Side-chain swaps in a minibinder against chorismate mutase

The starting design is a 94-residue minibinder that lays its third helix and part of its sheet against a chorismate mutase from Streptomycetaceae. All structures and binding outcomes here are computed, with nothing measured experimentally.

Target sequence: MNTVTSPVNHAPSRIAPKAGETAEPLTAEPLTKEAAEAVIAEARGRIDALDAEILDAVRRRIATSAEVQAARIAVGGPRLSLTREMEILDRYRAQLGGPGTEVAMLLLELCRGRV

Starting design: GISSKDVEKALDDPEVAEKYSLRAVDLNNPENYVEVEFKGGRITHKTFEDGIEQPGYVSFPVDSKEEAALILKWVARTLRKFYPNVGAFLEEQQ

The predicted pose of the binder on its target:
């Protein structure tokens, strides 16, 4: 009554993948041009998002530095804290090596402005 | 005094970073100055008030005299652009 009339089993089911069948290793093949282009496009999207975050952080750092400069000017203090800036170079270098020093130098130049 | 531009040009030669320290002097109060030097593979920044070394100096390693020269040039350029009452000088290291 139940399963005899069920159409579920009238078609030969495909045998479940046999435990003994050996599949070719597919992950060892070189990327096709199309697969490589897809990998690149996806990674570039993530890089663009990171660059947007970096640029936003730089803009916020510029604004914060201007706030510090305004406070210093308001009380007649010096514009340069070389000690602070050298500490920043040290921090960037510790994390990023010699190129990090150059990033920090450029970032500090951007953040000082002209005034 | 030697202008910061002459200091920057001298530091195009990395040997200068090994032989000289950069001193940034408050020209209105010359006993107040900072000293940046490359010695023993390190950049060290010290501050002097009334001729007396202050605590809390900054020191960090660098990979080469070329990197040190780049840092010293950057300091000299910064002083020239933003601090007209500070004079930059190269002083032979002791």
């Amino acid at each position: 009554m139940n399963t005899v009339t069920s159409p579920v089993n009238h078609a030969p089911s495909r045998i479940a993948p046999k435990a003994g069948e050996t599949a070719e290793p597919l992950t060892a093949e070189p990327l096709t041009k199309e697969a490589a282009e897809a990998v690149i496009a996806e990674a570039r999207g993530r890089i663009d998002a990171l660059d947007a975050e970096i640029l936003d952080a730089v803009r916020r750092r510029i604004a914060t530095s201007a706030e510090v400069q305004a406070a210093r000017i308001a009380v007649g203090g010096p514009r340069l804290s070389l000690t602070r800036e050298m500490e920043i170079l040290d921090r960037y270098r510790a994390q990023l090596g010699g190129p990090g020093t150059e990033v920090a130098m450029l970032l500090l130049e951007l953040c000082r402005g002209r005034v | 005094g030697i202008s910061s531009k002459d200091v920057e040009k001298a530091l195009d030669d990395p040997e200068v970073a090994e032989k000289y320290s950069l001193r940034a002097v408050d020209l209105n109060n010359p006993e107040n100055y900072v000293e940046v030097e490359f010695k023993g593979g390190r950049i060290t920044h010290k501050t002097f008030e009334d001729g007396i070394e202050q605590p809390g100096y900054v020191s960090f390693p660098v990979d080469s005299k070329e990197e040190a020269a780049l840092i010293l040039k950057w300091v000299a350029r910064t002083l020239r652009k933003f601090y007209p009452n500070v004079g930059a000088f190269l002083e032979e290291q002791q």

On the binder's sheet, His45, Val58 and Phe60 gather around target Met86, while nearby Asp63 and Glu67 form salt bridges with target Arg93. From the helix, Ile71 rests on target Thr101, Trp74 lies among target Leu89, Met105 and Leu108, and Arg77 pairs with target Glu109. Just past the helix, binder Tyr83 meets the target loop around Leu80.

Trial 1 makes the swaps A24G, L70K and W74F. As a result, predicted affinity increases. On the binder helix, Leu70 only grazes target Glu102 and Met105, whereas Lys70 forms a salt bridge with Glu102. Phe74 gives up the tryptophan's hydrogen bonds and its contact with target Glu85 but still sits against Leu89, Met105, Leu108, Glu109 and Arg112. A plain aromatic ring may suit this partly hydrophobic patch, although its effect cannot be separated from the others. Binder position 24 has no stable target contact before or after. This variant becomes the running best.

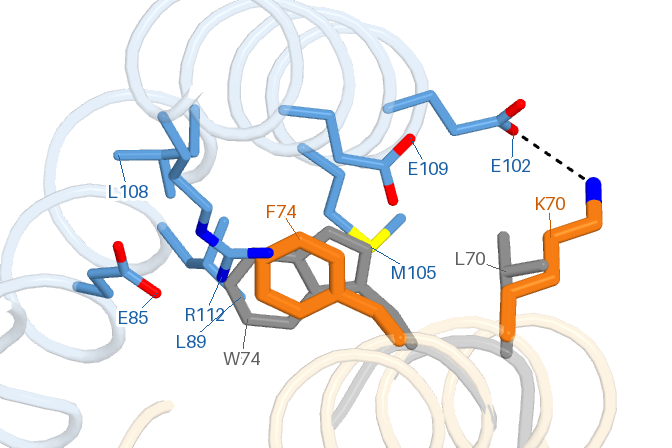
W74F and L70K near target Leu89, Glu102, Met105 and Glu109, with old side chains in gray, new ones in orange and target residues in blue. The close-ups each come from a single predicted structure, whose polar contacts are dashed; the text goes by what most predictions agree on, which may be fewer bonds.

Trial 2 tests I71S with R77W. For this variant, binding to the target is predicted to deteriorate sharply. In the running best, these helix positions supply packing against target Thr101 and the salt bridge to Glu109. Serine offers little nonpolar surface and tryptophan has no charge, so both interactions plausibly suffer, but the variant cannot be placed reliably on the target.

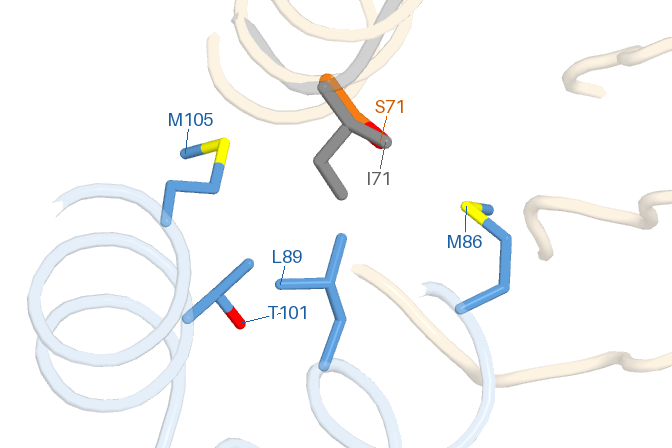
I71S, overlaid on the running best's pose, with target Met86, Leu89, Thr101 and Met105.

Trial 3 combines S59D and V62Y, and the computed outcome is a less stable complex. Binder position 59, on the fourth strand, only brushes target Asp90 either way, as loop position 62 does target Arg93. Elsewhere, binder Glu67 loses its hydrogen bond to target Thr101, and binder Phe82 and Tyr83 lose their packing and backbone hydrogen bond, respectively, at target Leu80. The harm may therefore be indirect.

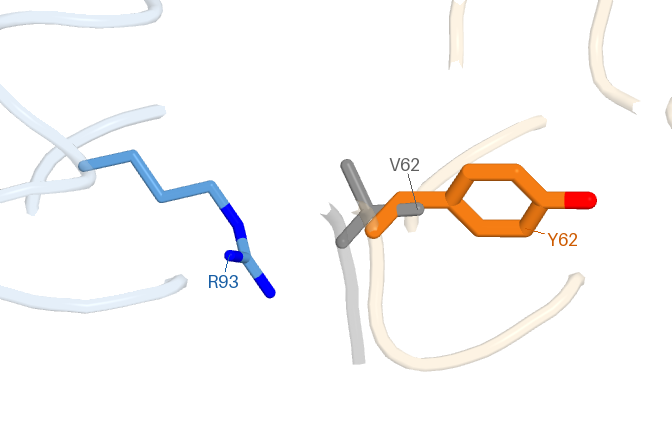
V62Y beside target Arg93.

In trial 4, the change of I52V with Y83E is predicted to be about neutral for binding. Binder Tyr83 hydrogen-bonds to the backbone of target Leu80 and Leu82, while Glu83 only skims Pro78 and Leu80. Binder loop position 52 makes no lasting contact with either side chain. The tyrosine's hydrogen bonds thus seem dispensable in this setting. Neither swap is kept.

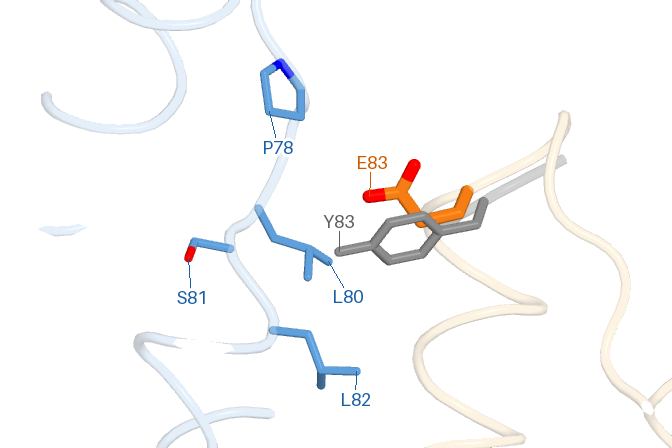
Y83E beside target Pro78, Leu80, Ser81 and Leu82.

Trial 5 introduces G41L and F82E. As a result, modelled affinity increases greatly. At the end of the binder helix, Phe82 lies against target Leu80, Arg112 and Val115, and Glu82 retains only Arg112. An acid may suit this arginine-rich part of the target, though no salt bridge appears. Binder loop position 41 has no consistent target contact in either form, and binder Glu67 loses its hydrogen bond to target Thr101, so the contacts do not explain a gain this large. Both swaps join the running best.

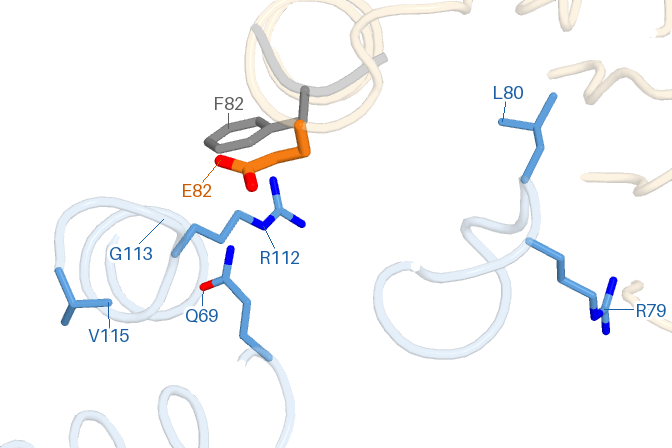
F82E with target Gln69, Arg79, Leu80, Arg112, Gly113 and Val115.

Trial 6 pairs E67H with R77E, both on the binder helix. For this variant, binding is expected to deteriorate. His67 leaves the salt bridge with target Arg93 to touch Gly98 and hydrogen-bond to Glu102, and binder Asp63 loses its own bridge to that arginine. Glu77 puts a negative charge next to target Glu109, where Arg77 offers a positive one. Poorer charge matching is the likely cause, and the running best stands.

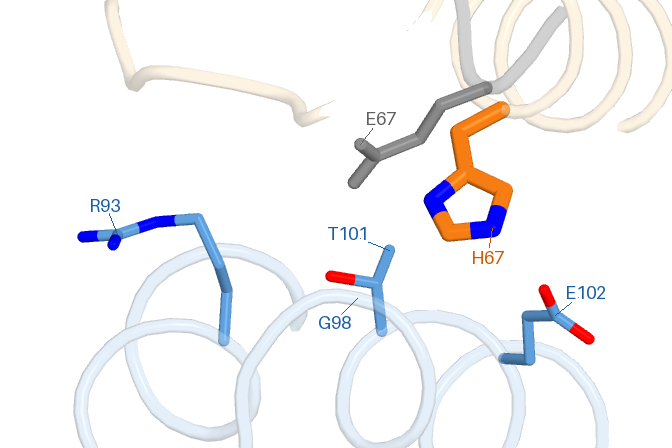
E67H with target Arg93, Gly98, Thr101 and Glu102.

Trial 7 applies H45L and E82F, and the predicted outcome is a strongly destabilized complex. On the binder's third strand, Leu45 still covers target Leu82, Thr83 and Met86 but cannot make the histidine's hydrogen bonds to the side chain and backbone of Thr83. Binder Phe82 keeps contact with target Arg112 and regains Val115, at the cost of the negative charge. Either loss of polarity could be responsible.

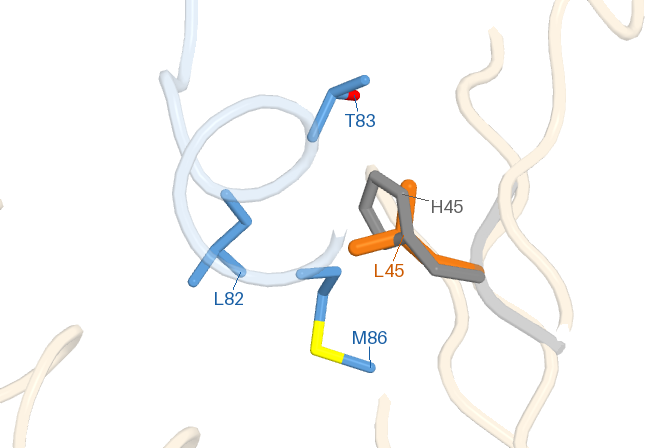
H45L against target Leu82, Thr83 and Met86.

In trial 8, the change of K70L with F74Y badly hurts predicted binding. Binder Leu70 rests against target Glu102 and Met105 without the salt bridge. Binder Tyr74 gains hydrogen bonds to target Glu85 and Arg112 but no longer packs against Leu108. Binder Val58 and Ile71 also come away from target Glu87 and Thr101, respectively. The new hydrogen bonds apparently fail to repay the lost charge pair and packing.

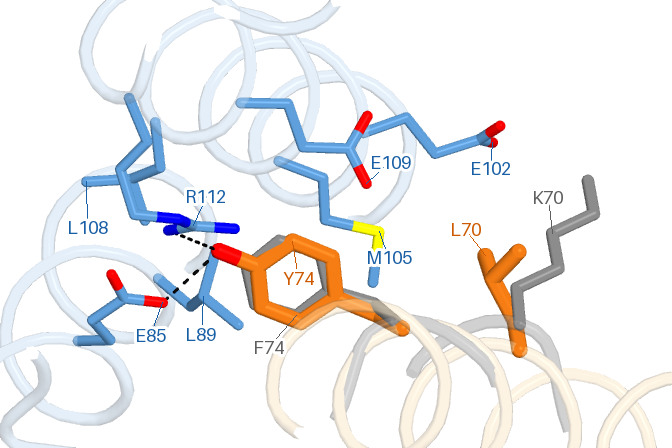
F74Y and K70L with target Glu85, Leu89, Glu102, Met105, Leu108, Glu109 and Arg112.

Trial 9 makes the swaps V34F, K70G and Y83M. As a result, computed affinity decreases. On the binder's second strand, the larger Phe34 meets target Leu82 in place of Leu80. Binder Met83 stays on target Leu80 but lacks the tyrosine's hydrogen bond to the Ser81 backbone. Gly70 removes the salt bridge to target Glu102 and may also loosen the binder helix, since glycine is a poor helix former.

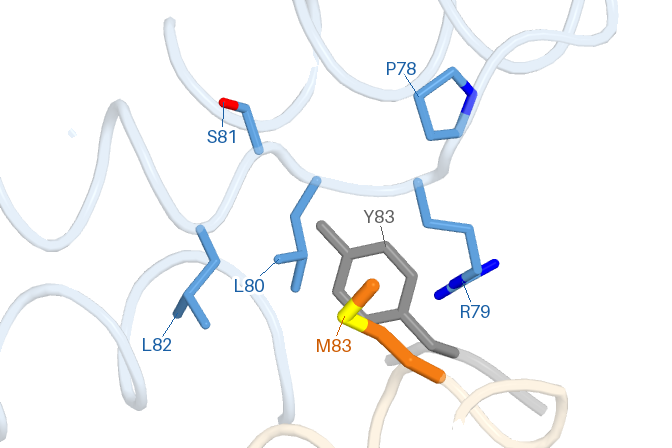
Y83M beside the target loop from Pro78 to Leu82.

Trial 10 tests V58A, I71V and L79E. For this variant, modelled binding deteriorates severely. In the running best, binder Val58 covers target Thr83, Met86 and Glu87, binder Ile71 meets target Thr101, and binder Leu79 lightly touches target Leu80 and Leu82. The swaps trim nonpolar side chains and put a charge near leucines, which could weaken hydrophobic packing. No dependable bound arrangement emerges to confirm this.

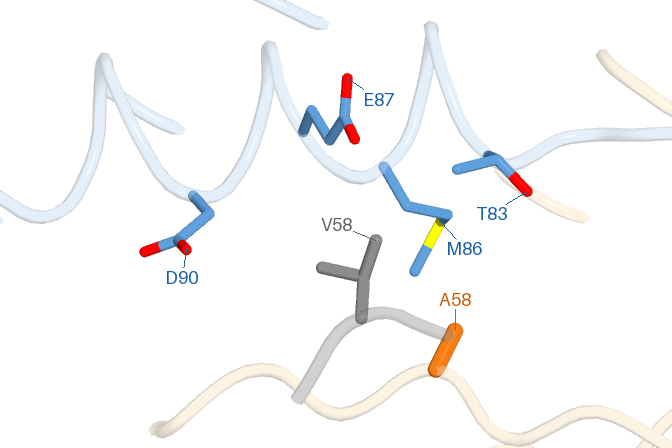
V58A, overlaid on the running best's pose, with target Thr83, Met86, Glu87 and Asp90.

Trial 11 combines D26W, F60V and K70Y, and the expected outcome is a far less stable complex. Binder Phe60 reaches from the fourth strand across target Met86, Leu89, Asp90 and Arg93, a span that valine is probably too short to cover. Binder Tyr70 cannot form the salt bridge with target Glu102, and Trp26 adds bulk where the first strand only grazes target Leu80. The variant's position on the target is uncertain, so these explanations rest on the old contacts.

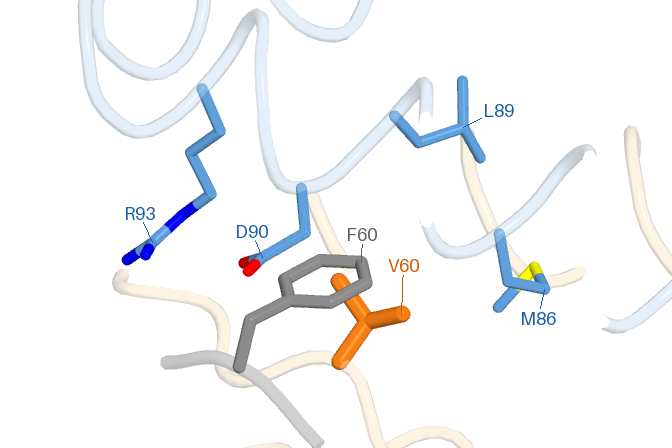
F60V with target Met86, Leu89, Asp90 and Arg93.

In trial 12, the combined H45I, V62Q and E82D change is predicted to hurt binding greatly. Binder Ile45 keeps target Leu82 and Met86 but loses both packing and hydrogen bonds at Thr83. The shorter binder Asp82 leaves target Arg112 and merely brushes Arg79, while binder position 62 remains marginal to target Arg93. Binder Val58 also loses target Glu87, and binder Phe60 loses target Met86 and Leu89, suggesting that the sheet sits less snugly.

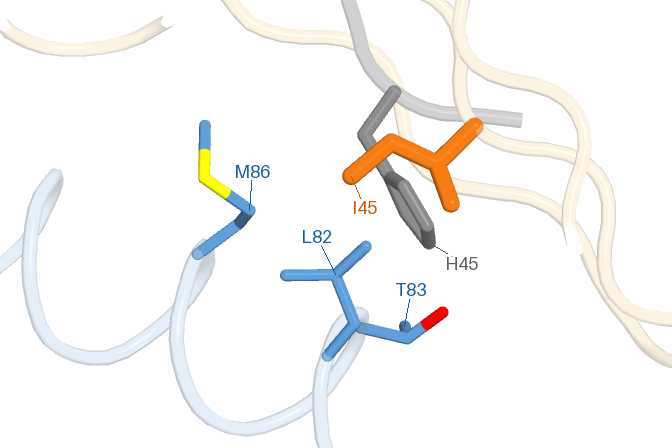
H45I against target Leu82, Thr83 and Met86.

Trial 13 introduces V16L, L72Q and Y83V. As a result, predicted affinity falls steeply. Binder Tyr83 lies on target Leu80 and hydrogen-bonds to the Ser81 backbone, which valine may be unable to reproduce, although trial 4 tolerates losing the tyrosine. Val16 and Leu72, on the binder's second and third helices, have no stable target contact, so swapping them may disturb the binder's own fold. With no trustworthy placement for the variant, the cause stays open.

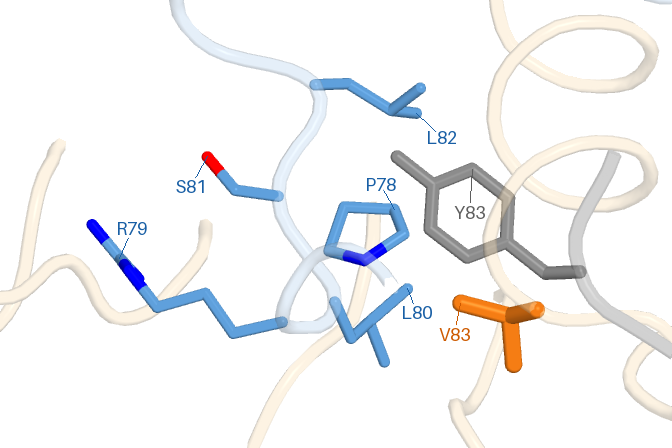
Y83V, overlaid on the running best's pose, with the target loop from Pro78 to Leu82.

Trial 14 tests Y33L, F74L and Y83I. For this variant, binding is computed to deteriorate drastically. Binder Phe74 fills the patch around target Leu89, Met105 and Leu108, and leucine, though also hydrophobic, may lack the broad flat face needed there. The other swaps remove binder tyrosines near target Leu80, where Tyr33 makes only glancing contact. The modelling settles on no clear binding mode, and no single swap can be blamed.

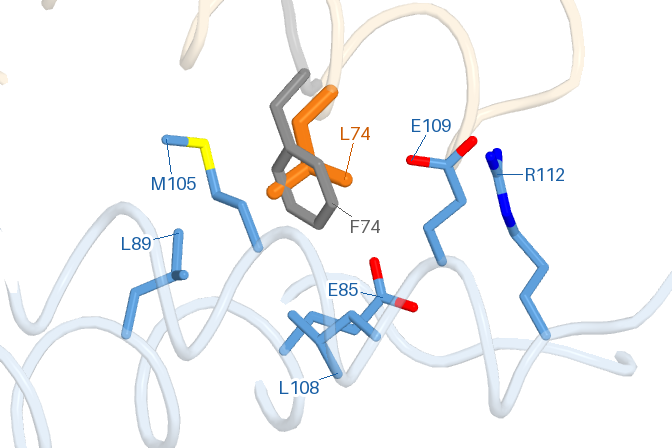
F74L with target Glu85, Leu89, Met105, Leu108, Glu109 and Arg112.

Trial 15 applies H45L, T47I and K70L, and the modelled outcome is a heavily destabilized complex. Binder Leu45 again preserves packing while dropping the hydrogen bonds to target Thr83, and its strand neighbour Ile47 hardly reaches that threonine. Binder Leu70 touches target Glu102 with no charge to offer. Binder Glu67 regains its hydrogen bond to target Thr101 and binder Ile71 picks up target Met86, but these gains seem too small to offset the polar losses.

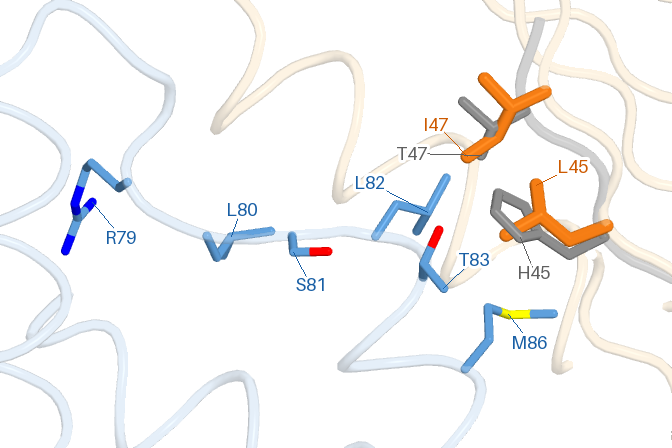
H45L and T47I with target Arg79 through Thr83 and Met86.

In trial 16, the change of G24Y with K70R is expected to hurt binding severely. Binder Arg70 keeps the salt bridge to target Glu102, and binder Ile71 gains contact with target Met105. On the binder's first strand, Gly24 skims target Leu80, whereas Tyr24 finds no steady partner. The contacts do not account for the drop, though the bulky tyrosine might crowd the binder's fold.

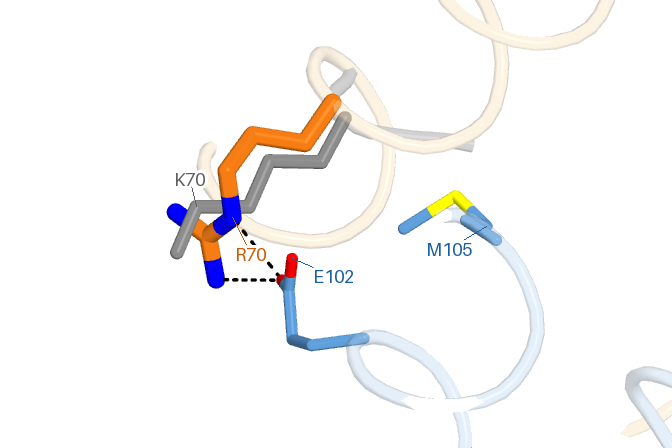
K70R beside target Glu102 and Met105.

The best design overall comes from trial 5. It carries A24G, G41L, L70K, W74F and F82E, is predicted to bind far better than the start, and has a confidently modelled interface.

Final design: GISSKDVEKALDDPEVAEKYSLRGVDLNNPENYVEVEFKGLRITHKTFEDGIEQPGYVSFPVDSKEEAAKILKFVARTLRKEYPNVGAFLEEQQ

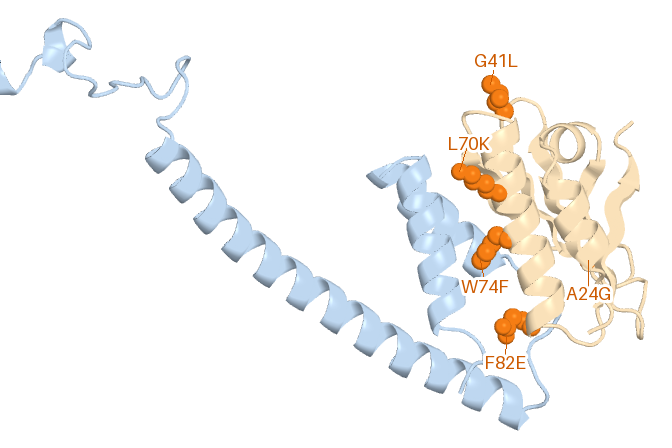
The whole final complex, with the target in pale blue, the binder in pale orange and side chains that differ from the start as orange spheres.

The predictions favor a hydrophobic centre bordered by matched charges, though every trial changes several residues, so each preference is an inference. The centre uses binder Phe60 and Val58 over target Met86, binder Ile71 on target Thr101, and binder Phe74 among target Leu89, Met105 and Leu108. Binder position 45 appears to need histidine, which both packs and hydrogen-bonds at target Thr83. Around these, the favored binder has acids at 63 and 67 for target Arg93, lysine at 70 for target Glu102, arginine at 77 for target Glu109, and glutamate at 82 beside target Arg112. Binder Tyr83 covers the target's Leu80 loop but may be replaceable.

The predictions argue against shrinking the central hydrophobic side chains, putting an aliphatic residue at binder position 45, and removing or reversing the paired charges. Swaps at positions with little target contact also call for care, since they feature in large predicted changes in both directions.